The target is a TIGR02450 family Trp-rich protein from Gammaproteobacteria.

Target sequence: MRKLNPEKLYHSKWTAAVVQNKQKHFLVTRLIRDDQDNIVACEIEAVINRKSRQIDWRELCDPTCWEQGWQ

Starting antibody Fv, with VH and VL each numbered sequentially: VH: EVQLQESGAELVRPGTSVKMSCKAAGYTFTSSFIGWVKQRPGHGLEWIGDIDLDDGDANYNEKFKGKATLTADTSSSTAYMQLSSLTSEDSALYYCARRKGLMGLYYQYWGQGTLVTVSA VL: DIVMTQSPASLSASVGETVTITCRASENIRNRLTWYQQKQGKSPQLLVYNANILHEGVPSRFSGSGSGTQFSLKINSLQPEDFGSYYCQHTYRLPLTFGTGTKLEIK

A model of the two together, with the target as the first chain:
């Protein structure tokens, strides 16, 4: 598991380990906070089609699932 | 409590189609996918595909393209699977299952199964 | 497609025994291996993901190990509720495939 500072995820670039519907490269476009101002999720956008999803930002910590940067 | 509720058993004739449903319960702030898995009595498990409940994007096992069609109704959090041109090989127990992560391609929650029997 | 082969296909054991079942992948899948338990007449349930991480609520008598192409699920001190079928599944690429299954029966 890689360590990440969720406050620095905005505009970070990611490559998915498993390509789903041609969606390989992603950009973090928004940080999602709870009532305690803790980041609980982020919005990621697939580069190829600009589709966005909300994920638990901790998914990005798994190096078998996500590679940092657009590879 | 039950998190996925599948539609009831189906007794159908060869050459017809059947459509089953899988209703997901509970709010989530992250995307959820519904996968579909075939189990024949005494056989293993086969992955048919899965579908994003939020936008209807589906991944298919190529083996089931043309046989299975996955759709979703995002307003009711319900996924559907239609099986076409039914044969006796399609008689099976069909599970829906839920995964919460985009890259966590394993299923944390499973429905009770929909039994499909194709009989002449 | 990645072929997942389990052994043994069936296994008889007594309550209190320790058993190990194995899963072999036809190619290197790193640690992207999942184990499910299916009790007779019930839906599959997640036991282990990423080869060795126990799902919430799974008893510590279960443990997963392995990487690459060879994986094992070990069940220490079998309980009556552990009898049933066990399936591995890879999450390395699409399509997802399951192992051939191992049936664990009471001796």
């Amino acid at each position: 598991m890689r360590k990440l500072n969720p406050e620095k995820l905005y505009h970070s670039k990611w490559t998915a380990a498993v390509v789903q519907n041609k969606q390989k490269h992603f950009l973090v476009t928004r940080l999602i906070r709870d009532d305690q101002d803790n980041i609980v999720a982020c919005e990621i956008e697939a580069v190829i089609n600009r589709k966005s999803r909300q994920i638990d930002w901790r998914e990005l910590c798994d190096p078998t699932c996500w590679e940092q940067g657009w590879q | 409590e039950v998190q996925l509720q599948e539609s009831g058993a189906e007794l159908v004739r060869p050459g017809t189609s059947v459509k089953m449903s899988c209703k997901a319960a509970g709010y989530t702030f992250t995307s959820s996918f519904i996968g579909w898995v075939k189990q024949r009595p005494g056989h293993g498990l086969e992955w048919i595909g899965d579908i994003d409940l939020d936008d209807g994007d589906a991944n298919y096992n190529e083996k089931f393209k043309g046989k299975a069609t996955l759709t979703a109704d995002t307003s009711s959090s319900t996924a559907y699977m239609q099986l076409s041109s039914l044969t006796s090989e399609d008689s099976a127990l069909y599970y829906c299952a839920r995964r919460k992560g985009l890259m966590g391609l394993y299923y944390q929650y499973w429905g009770q199964g929909t039994l499909v029997t194709v009989s002449a | 497609d990645i072929v997942m082969t389990q052994s043994p296909a069936s296994l008889s054991a007594s309550v209190g025994e320790t058993v190990t079942i194995t899963c072999r992948a036809s190619e290197n899948i790193r640690n992207r291996l999942t184990w499910y338990q299916q009790k007779q007449g019930k839906s599959p349930q997640l036991l282990v993901y990423n080869a060795n991480i126990l799902h919430e609520g799974v008893p510590s008598r279960f443990s997963g190990s392995g990487s690459g192409t060879q994986f094992s699920l070990k069940i220490n001190s079998l309980q009556p509720e552990d009898f049933g079928s066990y399936y591995c599944q890879h999450t390395y690429r699409l399509p997802l495939t399951f192992g051939t299954g191992t049936k664990l029966e009471i001796k």

The structures here are computed, so every effect on binding is a prediction rather than a measurement.

## Trial 1: VL 32

What happens with valine in place of VL Arg32, which hydrogen-bonds to the backbone of the target's Thr64? The modelled interaction gets weaker, so the starting design remains the incumbent, the best so far and the base for the next swap. Valine only grazes target Val18, the pose shifts, and several polar VH contacts are lost as other contacts form. The arginine may help hold this design's orientation.

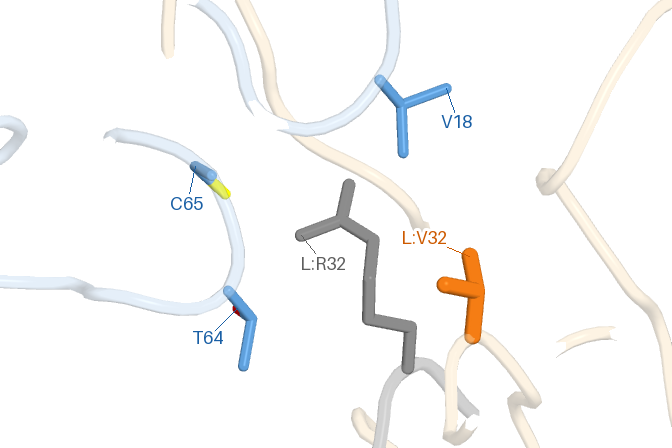
Valine in place of VL Arg32, with the old side chain gray, the new one orange and target Val18, Thr64 and Cys65 blue. Dashes in these pictures mark polar contacts in a single prediction; the discussion ignores those that don't recur across predictions.

## Trial 2: VH 30, 31 and 102

How does VH fare with serine in place of Thr30, glycine in place of Ser31 and glutamate in place of Leu102? Thr30 lies along target residues 54 to 56, Ser31 pairs backbones with Gln54, and Leu102 rests against the target's Phe26, Arg53 and Trp66. Predicted binding falls sharply, and no reliable pose emerges. Burying a charge beside aromatic rings is a plausible cause, though the swaps cannot be separated.

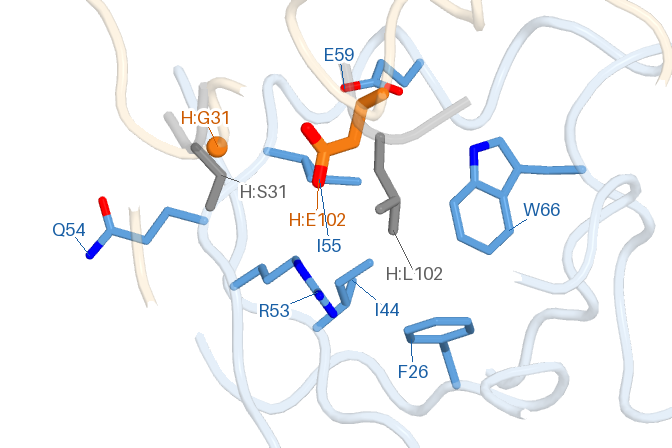
Glutamate at VH 102 and glycine at VH 31, laid onto the incumbent's pose near target Phe26, Gln54 and Trp66.

## Trial 3: VH 33

Does it help to put aspartate in place of VH Phe33, which only brushes target Gln20 and Arg53? The variant underperforms in silico. Aspartate forms a salt bridge to Arg53, but VH Arg99 now sits near that same positive charge, and VH Ser31 and Asn59 lose hydrogen bonds. These costs may outweigh the new bridge.

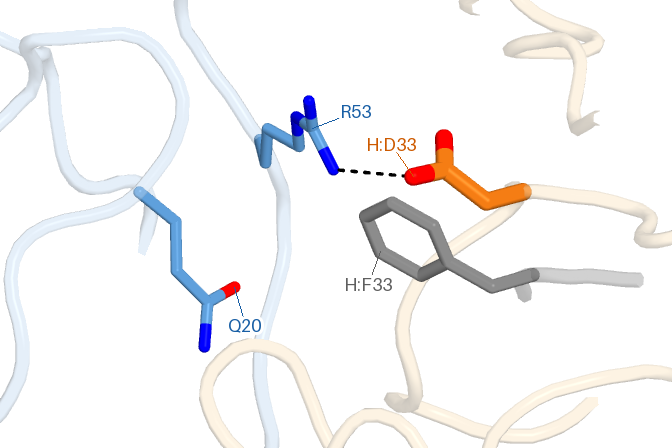
Aspartate in place of VH Phe33, beside target Gln20 and Arg53.

## Trial 4: VH 103

VH Met103 nestles among the target's Ala16, Val18, Cys65 and Trp66, its backbone bonded to Glu59. Can phenylalanine serve in its place? The swap is predicted to impair binding severely, leaving the pose uncertain. A flexible methionine can probably follow contours that a rigid ring cannot.

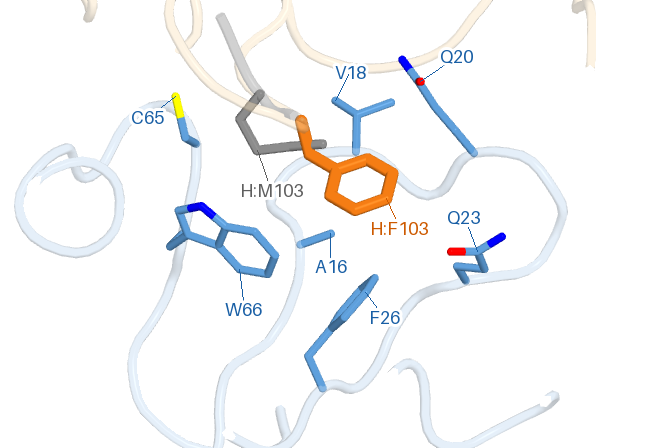
Phenylalanine in place of VH Met103, among target Ala16, Val18, Cys65 and Trp66.

## Trial 5: VH 33, 102 and 103

What about tryptophan in place of VH Phe33, isoleucine in place of Leu102 and aspartate in place of Met103? Phe33 skims target Gln20 and Arg53, while the other two meet the hydrophobic patch around target Trp66. The modelled interaction gets much weaker, with no dependable pose. Aspartate seems ill suited to that patch, but any of the swaps could contribute.

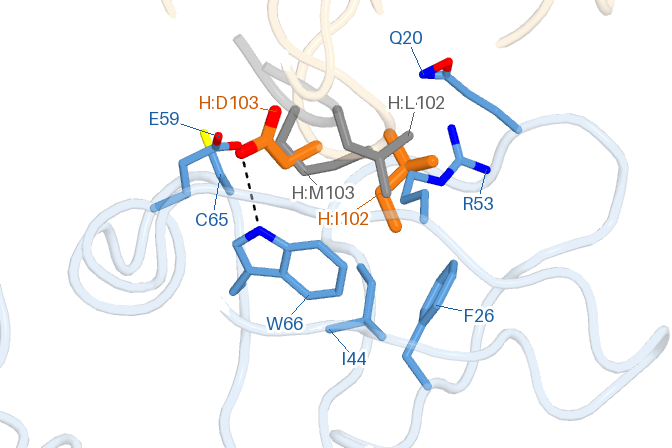
Isoleucine at VH 102 and aspartate at VH 103, near target Phe26, Cys65 and Trp66.

## Trial 6: VH 29, 30 and 105

VH Phe29 contacts target Val40 and Ala41, VH Thr30 follows the target's Gln54 strand, and VH Leu105 covers target Val18. What comes of tyrosine in place of Phe29, serine in place of Thr30 and alanine in place of Leu105? The design underperforms badly in silico and cannot be placed reliably. The two shortened side chains may give up useful packing.

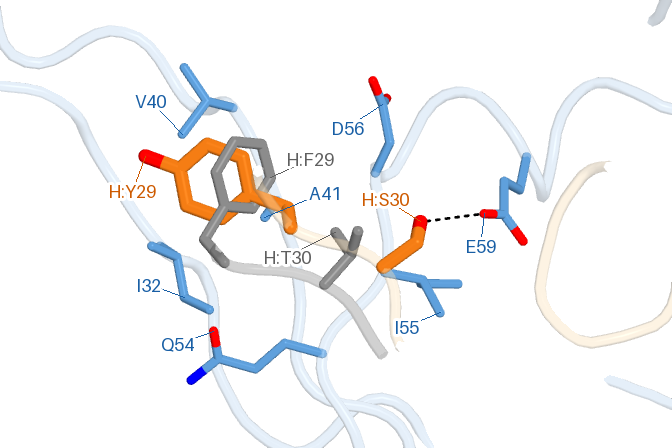
Tyrosine at VH 29 and serine at VH 30, near target Val40, Ala41 and Gln54.

## Trial 7: VL 92

Does aspartate in place of VL Tyr92 matter, given that the tyrosine hardly reaches target Val18? Predicted binding drops steeply, and the pose is unresolved. The original contact is too slight to explain this, although the ring might support neighboring antibody loops.

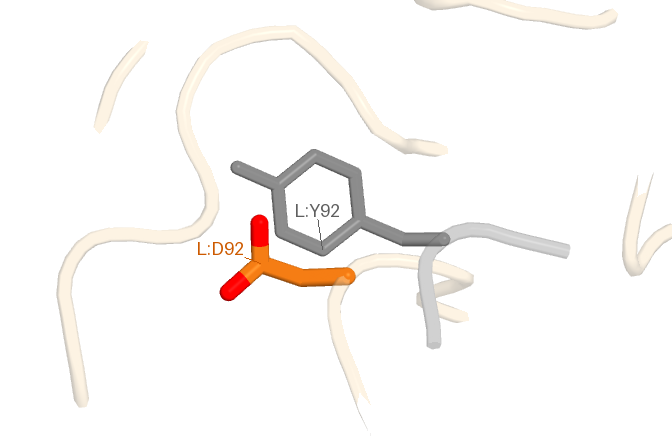
Aspartate in place of VL Tyr92, with no target residue near enough to draw.

## Trial 8: VH 58 and 103, VL 31

What follows from threonine in place of VH Ala58, lysine in place of VH Met103 and aspartate in place of VL Asn31? Ala58's backbone bonds to target Asn21, Met103 sits in the hydrophobic patch, and Asn31 grazes target Thr64. The modelled interaction weakens greatly, with no trustworthy pose. Lysine is flexible like methionine, but its charge may be costly to bury.

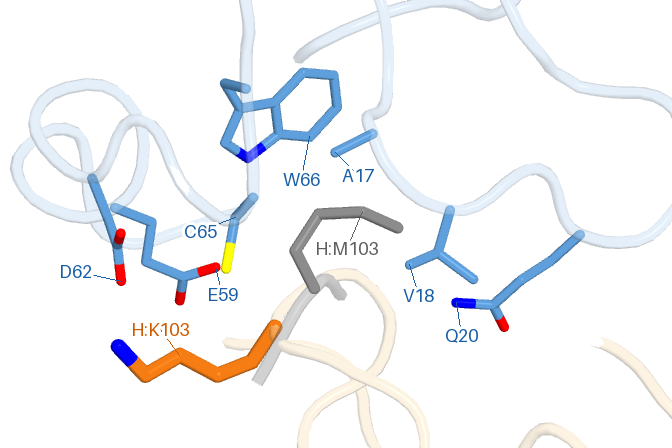
Lysine in place of VH Met103, near target Val18, Glu59 and Trp66.

## Trial 9: VH 31, 99 and 103

Can VH take threonine in place of Ser31, lysine in place of Arg99 and phenylalanine in place of Met103? Ser31 and Arg99 hydrogen-bond to target Gln54 and Gln20 respectively, and Met103 lies against target Trp66. The combination is predicted to impair binding, and its pose is unclear. Phenylalanine is the natural suspect, although nothing in the contacts explains why the loss is milder than with that swap alone.

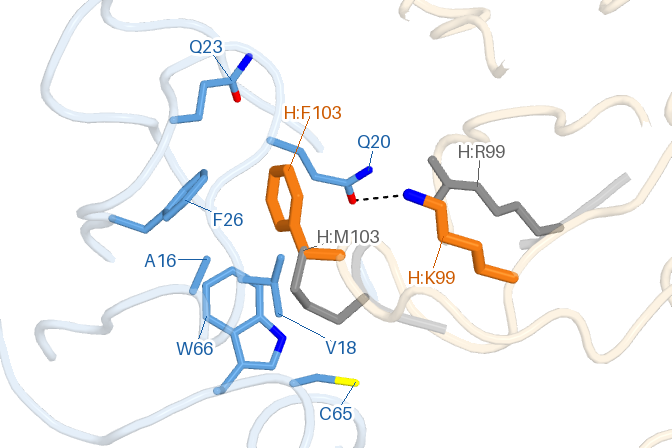
Phenylalanine at VH 103 and lysine at VH 99, near target Val18, Gln20 and Trp66.

## Trial 10: VH 33 and 55, VL 92

What changes with tryptophan in place of VH Phe33, serine in place of VH Asp55 and alanine in place of VL Tyr92? Each original touches the target lightly: Phe33 at Gln20 and Arg53, Asp55 at Lys51 and Arg53, and Tyr92 at Val18. In silico, this variant underperforms. The new side chains remain marginal, while hydrogen bonds to target Gln20 vanish from VH Asn59 and Leu102 and appear at VH Met103, suggesting an indirect effect.

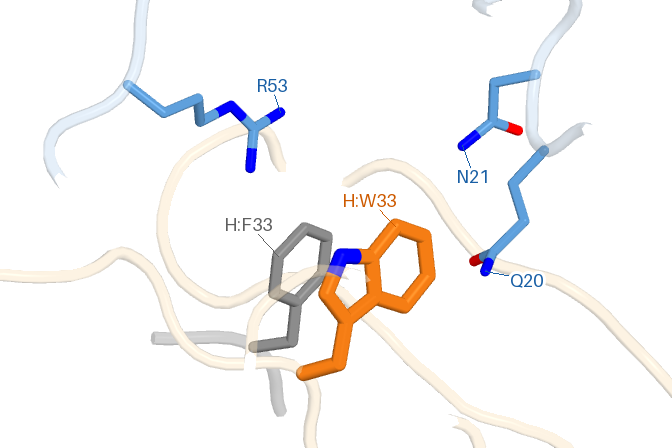
Tryptophan in place of VH Phe33, beside target Gln20, Asn21 and Arg53.

## Trial 11: VH 57 and 102, VL 50

VH Asp57 forms salt bridges with target Lys51 and Arg53, VH Leu102's backbone bonds to target Gln20 and Glu59, and VL Asn50 bonds to target Asp62. How do glutamate in place of Asp57, proline in place of Leu102 and aspartate in place of Asn50 perform? Predicted binding is far weaker, and no pose is convincing. Proline lacks a backbone hydrogen-bond donor and the new aspartate could repel Asp62, so either may contribute.

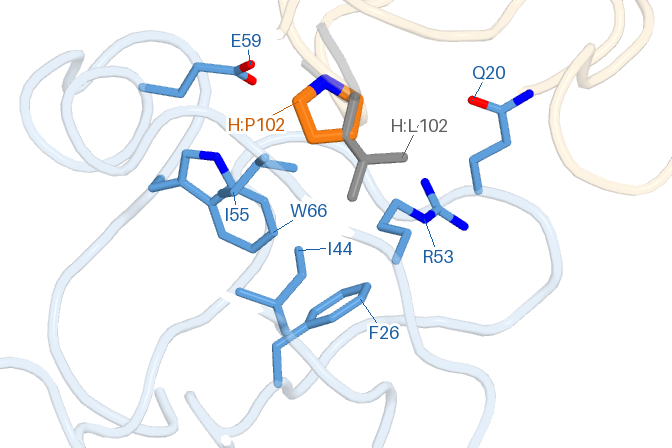
Proline in place of VH Leu102, near target Gln20, Phe26 and Glu59.

## Trial 12: VH 102

What does isoleucine in place of VH Leu102 do alone, where leucine meets target Phe26, Arg53 and Trp66? The modelled interaction gets much weaker and the pose becomes doubtful. Because these side chains are isomers, shape is the likely issue: isoleucine branches next to the backbone and may disturb the loop's fit.

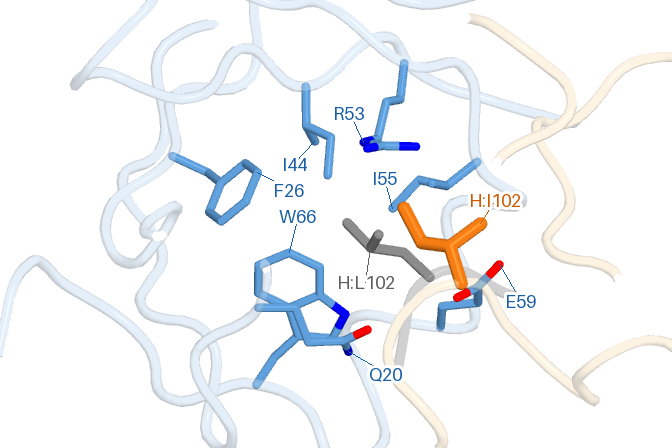
Isoleucine in place of VH Leu102, among target Phe26, Arg53 and Trp66.

## Trial 13: VH 30, 57 and 105

How does VH respond to serine in place of Thr30, serine in place of Asp57 and tyrosine in place of Leu105? On the target, Thr30 meets the Gln54 strand, Asp57 pairs with Lys51 and Arg53, and Leu105 touches Val18. The result underperforms in silico, without a settled pose. Serine cannot keep the salt bridges, which may be part of the reason.

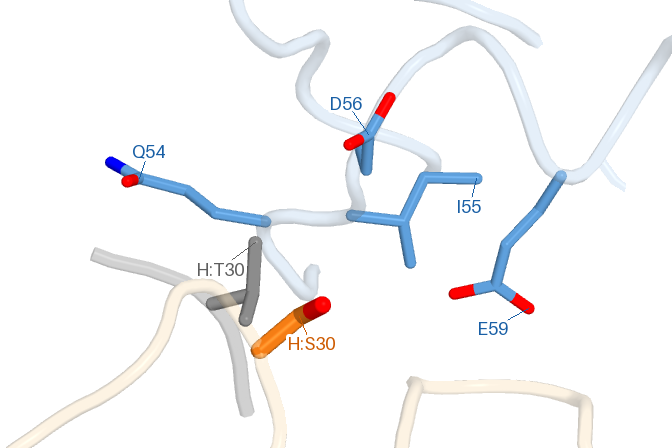
Serine in place of VH Thr30, laid onto the incumbent's pose beside target Gln54, Ile55 and Asp56.

## Trial 14: VH 30 and 105, VL 93

What about tryptophan in place of VH Thr30, tyrosine in place of VH Leu105 and tyrosine in place of VL Arg93? Thr30 rests on the target's Gln54 strand and Leu105 on its Val18, which Arg93 just reaches. Together the swaps are predicted to impair binding heavily. Crowding by the rings is possible, but there is no reliable pose to confirm it.

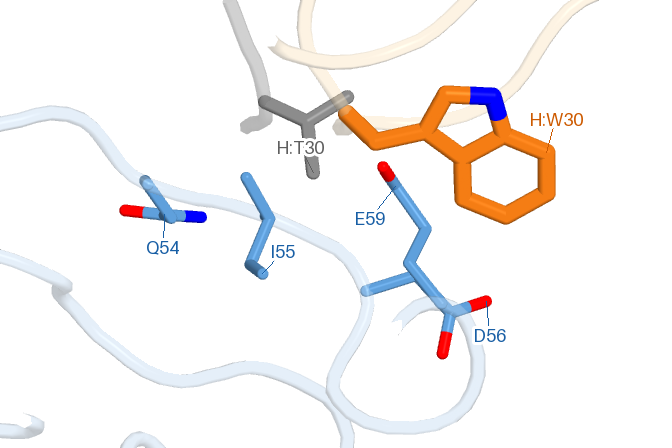
Tryptophan in place of VH Thr30, near target Gln54, Ile55 and Asp56.

## Trial 15: VH 102

And tyrosine in place of VH Leu102, against the target's Phe26, Arg53 and Trp66? The modelled interaction gets much stronger, and this design becomes the incumbent. Tyrosine keeps that packing and the backbone bonds to target Gln20 and Glu59, and also presses against Gln20 and Ile55. Elsewhere, VH Asp57 gains a hydrogen bond and packing with target Asn21. The flat ring probably fills this partly aromatic site more fully, without isoleucine's branch beside the backbone.

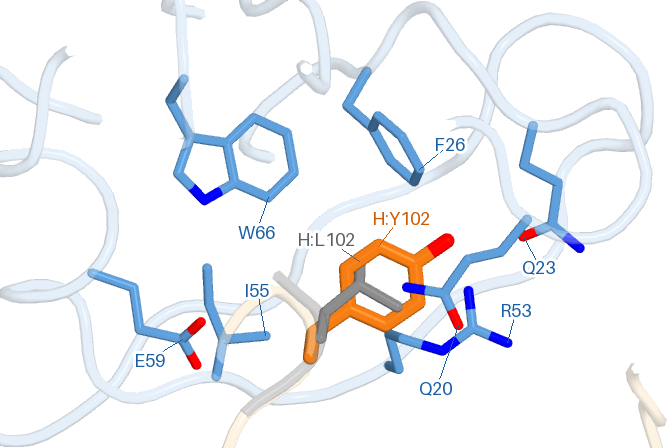
Tyrosine in place of VH Leu102, among target Gln20, Phe26, Arg53, Ile55 and Trp66.

## Trial 16: VH 57

VH Asp57 now bonds to target Asn21 and Gln23 and pairs with Lys51 and Arg53. What does lysine do in its place? It underperforms the incumbent by a wide margin in silico, so aspartate stays. The lysine sits close to target Lys51, the salt bridges disappear, and VH Ser31, Asp55 and Asn59 lose polar contacts too. Charge repulsion is the likely cause.

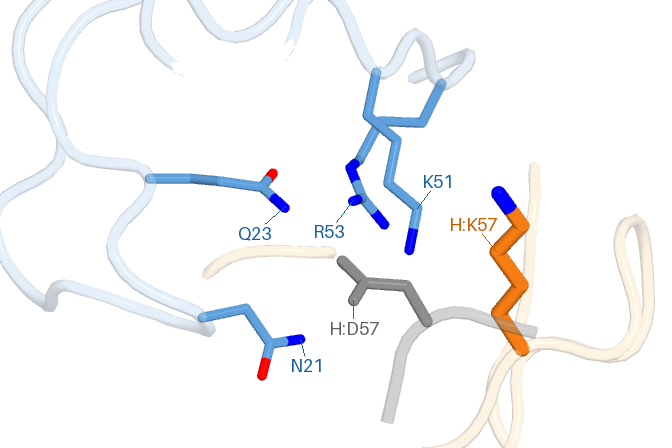
Lysine in place of VH Asp57, beside target Asn21, Gln23, Lys51 and Arg53.

## Trial 17: VH 52 and 104, VL 31

What comes of glutamate in place of VH Asp52, arginine in place of VH Gly104 and phenylalanine in place of VL Asn31? Asp52 forms a salt bridge with target Arg53, while Gly104 and Asn31 skim target Glu59 and Thr64 respectively. The set is predicted to improve binding, and all three swaps join the incumbent.

Glutamate keeps the bridge and also lies against Arg53, perhaps thanks to its longer reach. Arg104 only brushes Glu59, Phe31 finds no consistent partner, and VH Thr30, Ser31 and Asp57 each give up some contact. No single swap can be credited.

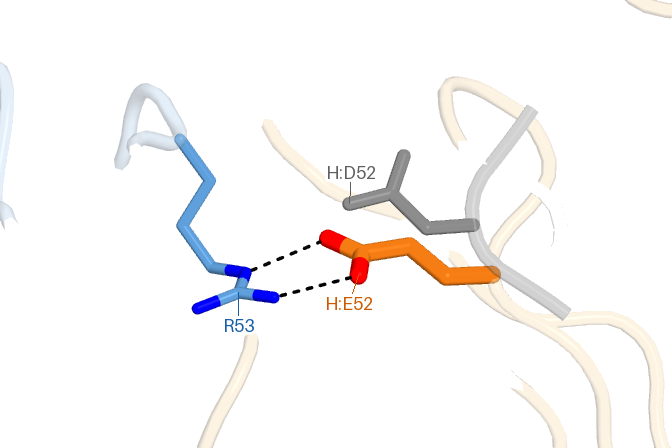
Glutamate in place of VH Asp52, beside target Arg53.

## Trial 18: VH 29, VL 32 and 94

How does the design fare with serine in place of VH Phe29, valine in place of VL Arg32 and phenylalanine in place of VL Leu94? Phe29 touches target Ala41, Arg32 bonds to and rests on target Thr64, and Leu94 grazes target residues 18 to 20. The variant outperforms the incumbent in silico and replaces it.

Ser29 hydrogen-bonds to target Gln54, Val32 stays against Thr64, and Phe94 covers target Val18 and Gln20. VH Arg104 also settles onto target Glu59. The same valine weakened predicted binding alone in trial 1, so its companions may offset a cost, or its altered surroundings may suit it better.

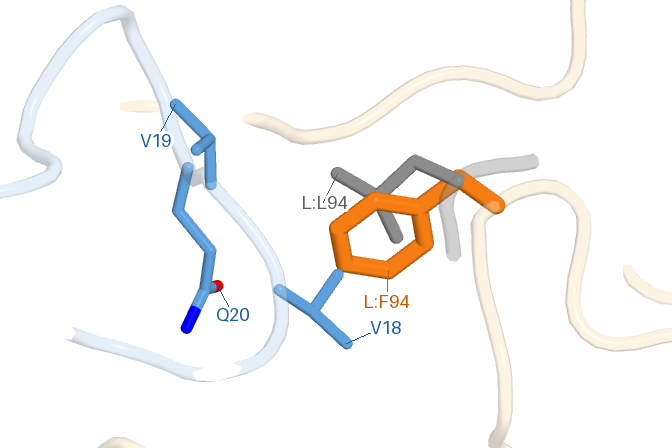
Phenylalanine in place of VL Leu94, beside target Val18, Val19 and Gln20.

## What the target wants

The best design overall comes from trial 18 and is predicted to bind far better than the start. It carries Ser29, Glu52, Tyr102 and Arg104 in VH, and Phe31, Val32 and Phe94 in VL.

Final design: VH: EVQLQESGAELVRPGTSVKMSCKAAGYTSTSSFIGWVKQRPGHGLEWIGDIELDDGDANYNEKFKGKATLTADTSSSTAYMQLSSLTSEDSALYYCARRKGYMRLYYQYWGQGTLVTVSA VL: DIVMTQSPASLSASVGETVTITCRASENIRFVLTWYQQKQGKSPQLLVYNANILHEGVPSRFSGSGSGTQFSLKINSLQPEDFGSYYCQHTYRFPLTFGTGTKLEIK

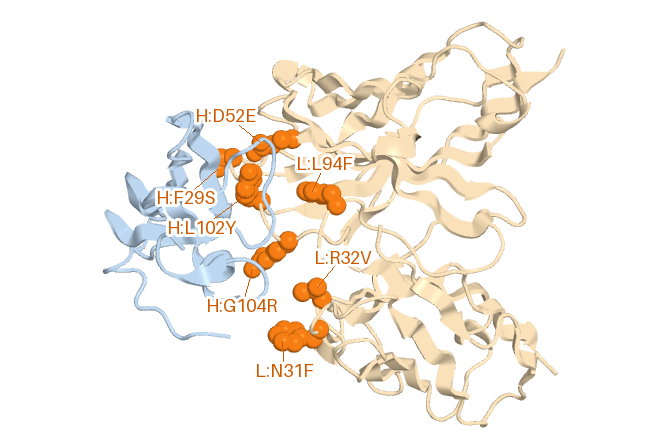
The final complex, with the target pale blue, the binder pale orange and the side chains that differ from the start as orange spheres.

The predictions favor a closely fitted hydrophobic center around the target's Phe26 and Trp66: tyrosine at VH 102, the only gain traced to a single swap, and flexible methionine at VH 103. Beside it, they favor acidic residues at VH 52, 55 and 57, facing target Lys51 and Arg53, with the clearest evidence at 57.

Around that center, the best model has hydrogen bonds from VH 29 and 31 to target Gln54, and from VH 59 and 99 to target Gln20. Hydrophobic side chains at VH 105 and VL 94 cover target Val18. None of these positions was tested alone.

The predictions argue against isoleucine at VH 102, phenylalanine at VH 103 and a positive charge at VH 57. On the weaker evidence of combined swaps, they also disfavor charges at VH 102 or 103 and proline at VH 102. They favor keeping the rings of VH Phe33 and VL Tyr92 over aspartate, however lightly those rings touch the target at the start.